Reshaping an antibody against cold shock protein A

The surface this antibody covers on probable cold shock protein A, a bacterial protein, is a stretch of strands flanked by loops and a short helix. Exposed aromatic rings sit there among lysines and acidic side chains.

Target sequence: MAHGTVKWFDSKKGFGFITADDGGPDVFVDYTEVEGSGFRSLEEGQRVRFDIRRAKAGPEARGVQILR

Starting antibody Fv: VH: QVQLVESGGGVVRPGRSLRLSCAASGFTFRRHEMNWVRQAPGKGLEWVAYISLRGNEKYYRDSVKGRFTISRDDSKNTLYLQMNSLRTEDTAVYYCARRGRKRTLIILILPGLDVWGLGTTVTVSS VL: DIVMTQSPLSLSVTPGEPASISCRSSQSLLNSDGDYVLDWYLQKPGHSPQLLIYLASKRFSGVPDRFSGSGSGTEYTLKISRVEAEDVGVYYCMQLVEFPYTFGQGTKLEIK

Predicted starting complex, target first:
């Protein structure tokens, strides 16, 4: 379980990157990993909680929840 | 194994309707933009329609606008093309095609149409 | 609409010899990311099209390195350094920079 801040997110292409609080490379997020109902999207500066999965091209976020 | 399989083609008279289906397997369907491309007998490739990965944006070639509707059902991993008011010039093999999606460390690349189905034949004749 | 014009429309190549196919667009294929969004496809006889080259010059996975793409702006070239028998078919360029997406007319490659 990691925490971070959304660096940027392209809502049309359905992907973005998160700056993790613990450092390391930016974490890729696909819109299908954003939890919740309705239009799954993120905005720059949102605080998020997520799990990290290692993939060939770098770390990826799983189960992304927007924090209040 | 990544695969697209079209179905629903047939022989119909002008003015009738057909619904094409494209069953996707072996990949996360809802992450990909999808397209229909057709090829009339002995002719080249012609793009027909596009649907965004979220299903909220659709574009059509002018000659089919108002008659054809592209749609997707992500729960069934299926792309559709509803073809109404068919004309003889719509006679073609219809392919569904996936827009590629390749992640790098810092960006996402959309390679071209990287997976194609085998096609389904639509013949419109009187 | 962006018109894509291929030349030649047909060519006959001795096995082992090079081949070159040109594609010209009616306007620049540069997108907002600074990429030229021009693909090359091969349709072998009796088969669906297959992607060879994307973004003008990037070889798709599994495509032999004898295939190469180049170009920018409105002029693009596909080269085959040594034609083999399995390269027979129709080659298409396609722009994906703006709707409607459009193909060239195709270039039929034959062995002779």

Every structure and every change in binding here is computed rather than measured. Numbering runs sequentially along each chain. Antibody residues carry a VH or VL label, and unlabelled residues belong to the target. Each mutant is made from and compared with the parent, the best design so far.

The first mutant is VL D33Y, in CDR-L1, where the aspartate forms a salt bridge with K13. Its predicted effect on binding is strongly unfavorable. The mutant cannot be placed on the target with confidence, so its contacts are unknown, but losing the charge that pairs with K13 is a plausible cause. The aspartate stays.

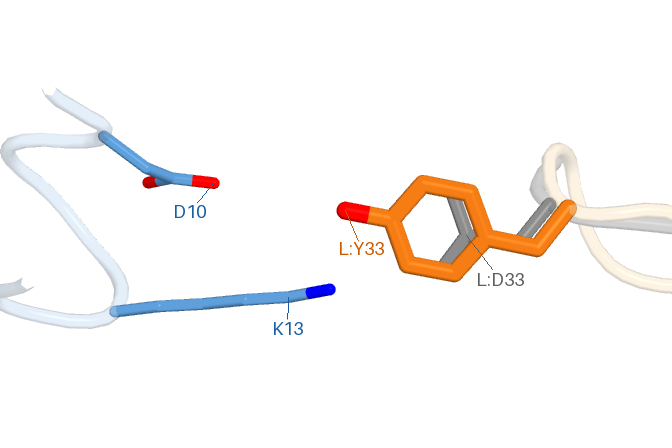
VL D33Y laid onto the parent's pose near D10 and K13, with the old side chain gray, the new one orange and target residues blue. In every panel, a dashed line is a polar contact in that particular model; the text counts only contacts that most of the models share.

VH R54Q changes a CDR-H2 arginine that lies against Y31 and F39 and hydrogen-bonds to the backbone of S11 and R40. With this substitution, the antibody's hold is predicted to tighten greatly. Glutamine gives up the S11 bond, keeps the other contacts and also packs against R40, while VH N56 gains contact with F39. A neutral amide probably suits the neighborhood of R40 better than another positive charge, although VH R30 now lies near R40. This mutant becomes the parent.

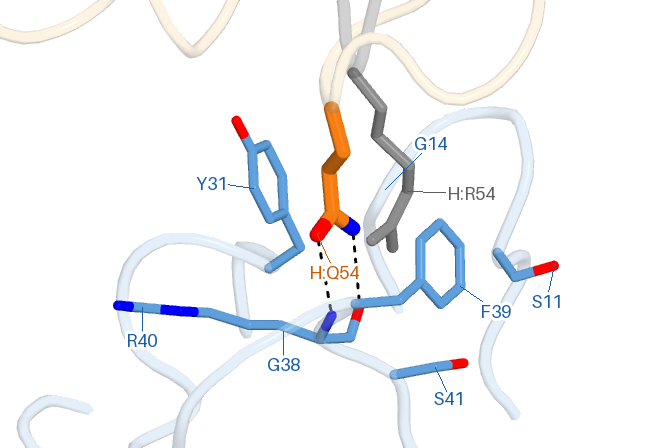
VH R54Q beside S11, Y31, F39 and R40.

VH L105A + P111E alters two CDR-H3 residues: the leucine grazes F17 and A57, and the proline has no lasting target contact. The pair favors binding in the prediction and is carried forward. Neither new residue gains a contact, but VH I107 now rests on F15, and VH R101 loses its hydrogen bonds to the backbone of K13 and G14. The loop may have resettled, though neither substitution can be credited alone.

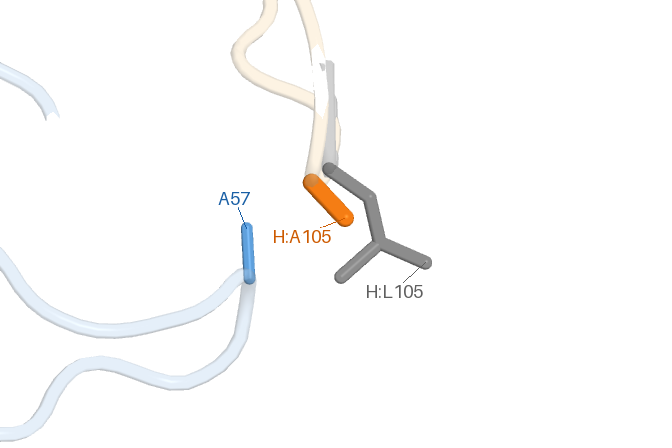
VH L105A beside A57.

VH I107T replaces the isoleucine resting on F15. The computed effect is favorable, and threonine joins the parent. It only brushes F15 and F17, so added contact cannot explain the gain. A smaller, more polar side chain may be easier to accommodate at the edge of this aromatic patch.

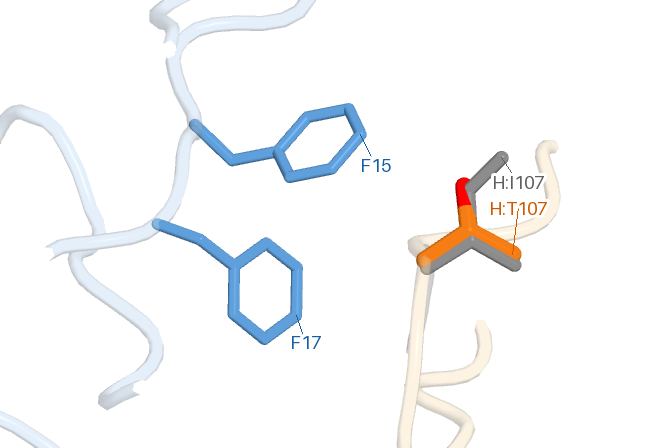
VH I107T beside F15 and F17.

VH R103K changes a CDR-H3 arginine that packs against F28, A57 and G58, hydrogen-bonds to the backbone of G58 and P59, and forms a salt bridge with E60. With lysine present, the hold is expected to loosen, so arginine stays. Lysine keeps the salt bridge and still meets F28 and A57, but its backbone bond goes to A57 instead. Charge alone seems insufficient: arginine's flat guanidinium group can donate hydrogen bonds across a wider span.

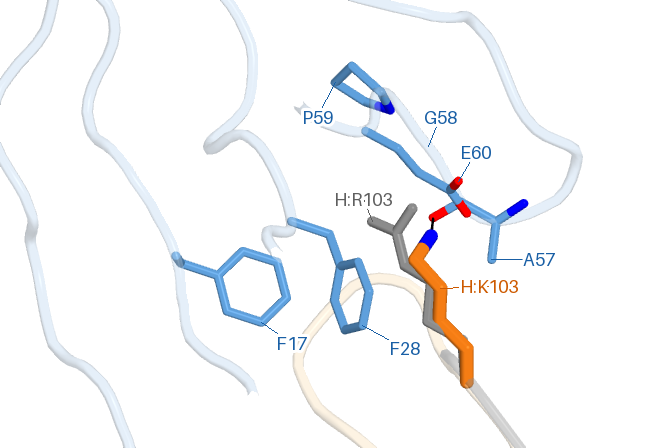
VH R103K among F28, A57, G58, P59 and E60.

VH L53D + Q54S replaces neighbors in CDR-H2, the leucine lying against K13 and Y31 and the glutamine against Y31, F39 and R40. The pair strongly disfavors modelled binding and is dropped. Aspartate retains only Y31, which serine scarcely reaches. VH N56 also loses F39, and VH R30 loses its backbone hydrogen bond to Y31. The new side chains probably leave this patch underfilled, but their shares of the loss cannot be separated.

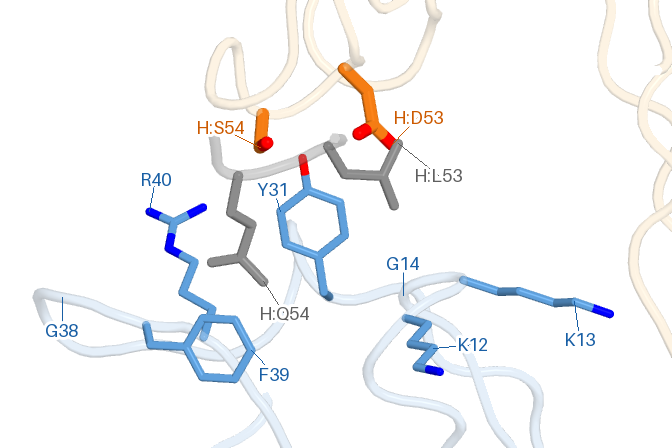
VH L53D + Q54S near K13, Y31, F39 and R40.

VH T107L revisits the threonine that lightly touches F15 and F17. Its predicted effect is unfavorable, and threonine remains. Leucine makes the same faint contacts, which leaves the difference unexplained. Still, both isoleucine and leucine trail threonine, suggesting that a larger hydrophobic side chain is a poor fit here.

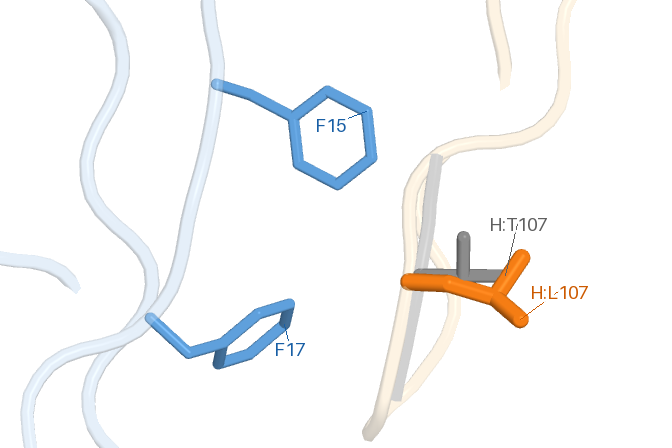
VH T107L beside F15 and F17.

VH L108W enlarges the CDR-H3 leucine seated on F15 and F28. With tryptophan there, the predicted hold loosens sharply, so the parent keeps leucine. The new ring lies against K13 and F15 and no longer packs against F28. Indole may be too bulky or rigid for the space that leucine fills.

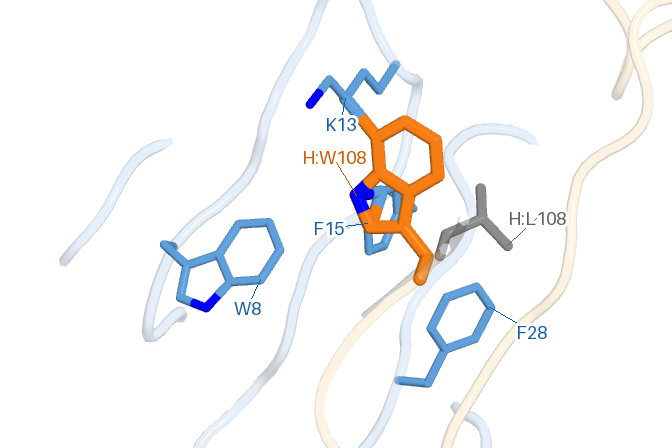
VH L108W among W8, K13, F15 and F28.

VH R101W + T107D replaces a CDR-H3 arginine paired with D30, along with the threonine skimming F15 and F17. The combination disfavors computed binding and is set aside. Tryptophan finds no stable contact, and aspartate only grazes W8, F15 and F17. Elsewhere, VH R31 loses its bonds to T32 and E33, and VH L53 loses K13. The missing salt bridges are a likely cost, although the aspartate may also contribute.

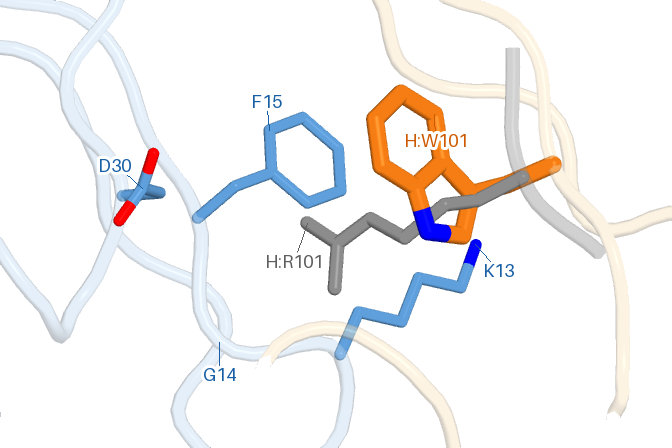
VH R101W near K13, G14, F15 and D30.

VH Q54R + A105L restores two starting residues, replacing the glutamine on Y31, F39 and R40 and the alanine that just reaches F17 and A57. The modelled effect on binding is unfavorable, leaving the parent unchanged. Arginine regains the S11 backbone bond but stops packing against R40, and VH N56 loses F39. Leucine makes only glancing contacts. This fits the earlier preference for glutamine without isolating the leucine's role.

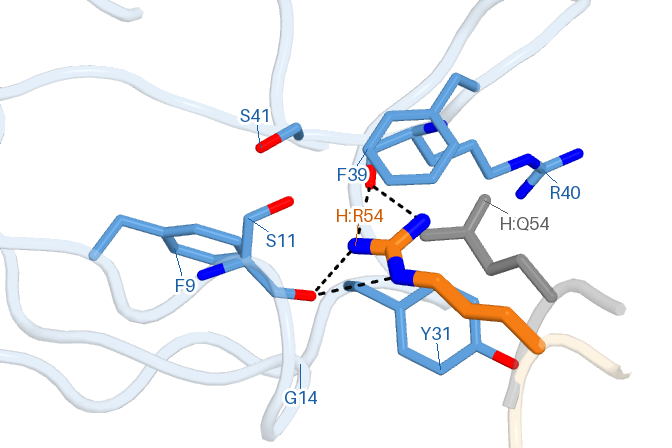
VH Q54R beside S11, Y31, F39 and R40.

VH R31S + L110S changes two loops. The CDR-H1 arginine forms salt bridges with D30 and E33 and a hydrogen bond with T32, while the CDR-H3 leucine leans on K13. With both serines present, the hold is predicted to loosen, and neither is kept. VH S31 only brushes D30, Y31 and T32, and VH S110 has no persistent contact. Removing a positive charge from this acidic patch probably hurts, though the lost packing could matter too.

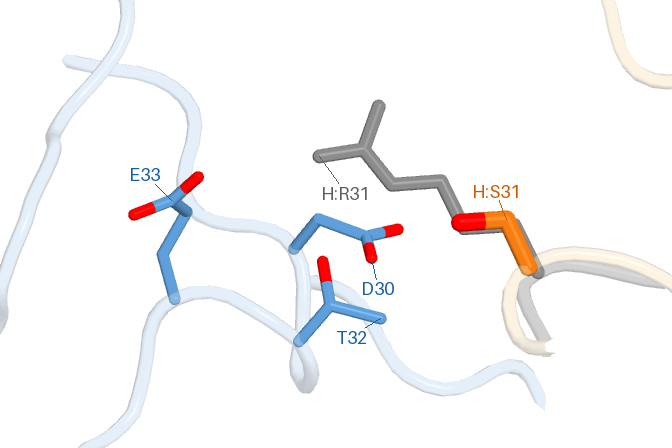
VH R31S beside D30, T32 and E33.

VH R30A trims a CDR-H1 arginine that packs against T32 and hydrogen-bonds through its own backbone to Y31. The substitution favors predicted binding and enters the parent. Alanine loses the T32 contact but keeps the backbone bond, which needs no long side chain. The gain may come from removing the positive charge seen earlier near R40.

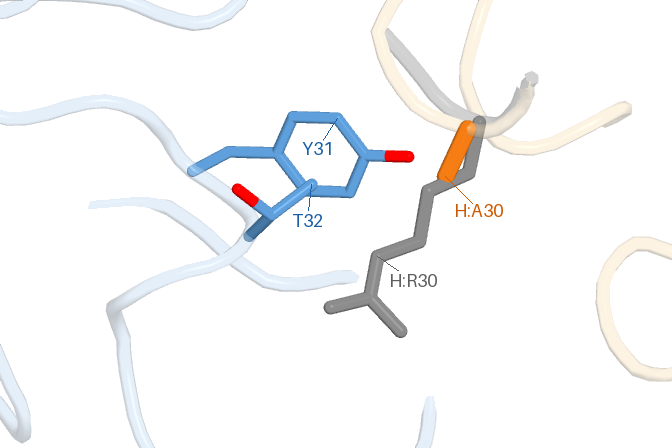
VH R30A beside Y31 and T32.

VH L108W is now made in this parent, where leucine still sits on F15 and F28. The computed effect is strongly unfavorable, and leucine stays. This time tryptophan touches both rings, while VH L110 loses K13. The contacts hardly account for so large a drop, but crowding would fit both tryptophan mutants at this position.

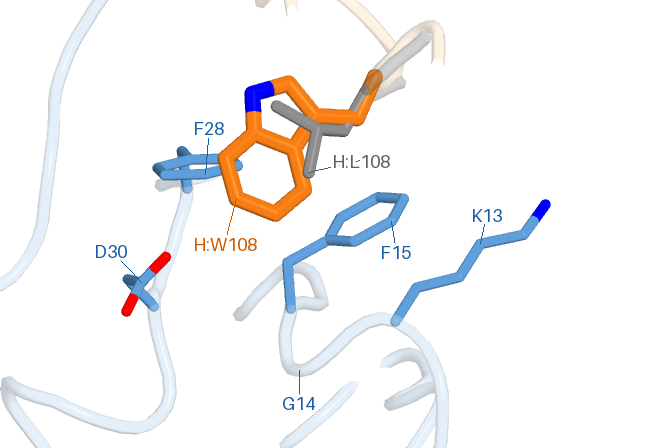
VH L108W near K13, F15, F28 and D30.

VH Q54R, on its own, replaces the glutamine that lies against Y31, F39 and R40. With arginine back, the hold is expected to loosen, so glutamine remains. The S11 bond returns, while packing against R40 and the contact between VH N56 and F39 disappear. This substitution is thus costly by itself, plausibly because it puts a longer, positive side chain beside R40.

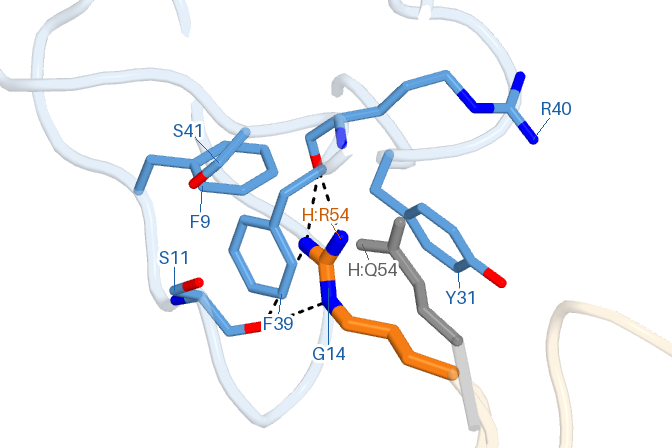
VH Q54R among S11, Y31, F39 and R40.

VH L110Y replaces the CDR-H3 leucine leaning on K13. It has a roughly neutral influence on predicted binding, and the parent is retained. Tyrosine still packs against K13 and adds a hydrogen bond to its backbone, but VH L53 loses contact with that lysine. The gain and loss may cancel.

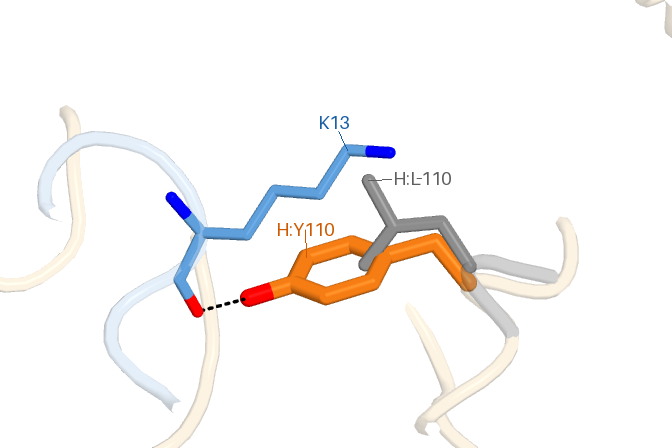
VH L110Y beside K13.

The best design overall carries VH R30A + R54Q + L105A + I107T + P111E. It is predicted to bind far better than the start, and its interface is modelled with confidence.

Final sequence: VH: QVQLVESGGGVVRPGRSLRLSCAASGFTFARHEMNWVRQAPGKGLEWVAYISLQGNEKYYRDSVKGRFTISRDDSKNTLYLQMNSLRTEDTAVYYCARRGRKRTAITLILEGLDVWGLGTTVTVSS VL: DIVMTQSPLSLSVTPGEPASISCRSSQSLLNSDGDYVLDWYLQKPGHSPQLLIYLASKRFSGVPDRFSGSGSGTEYTLKISRVEAEDVGVYYCMQLVEFPYTFGQGTKLEIK

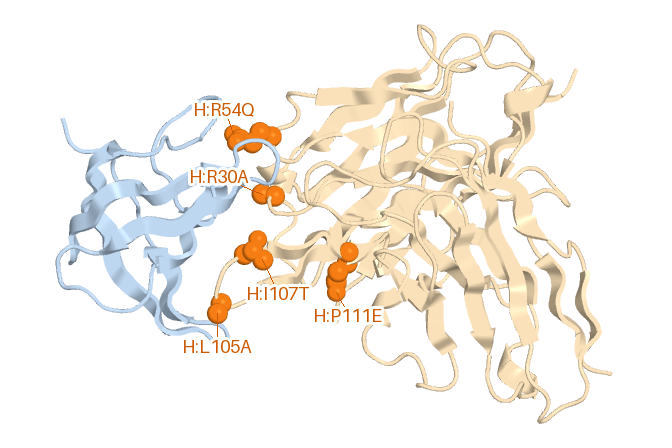
The final complex, with the target pale blue, the antibody pale orange and side chains that differ from the start as orange spheres.

Against this target, the predictions favor matched charges around moderately sized packing residues. VL D33 pairs with K13, and VH R103 combines a salt bridge to E60 with backbone bonds that lysine does not reproduce. VH R31 and VH R101 meet the acidic patch around D30, and VH L53 packs against K13 and Y31, though these three are changed only in double mutants. Leucine at VH 108 suits F15 and F28, and neutral glutamine at VH 54 suits Y31, F39 and R40.

At the margins, the predictions prefer alanine at VH 30 and threonine at VH 107, and accept leucine or tyrosine at VH 110. They argue against removing the salt-bridging residues, placing arginine near R40, swapping VH 53 and VH 54 together for small polar residues, and adding hydrophobic bulk at VH 107 or VH 108 simply because the target's surface is aromatic.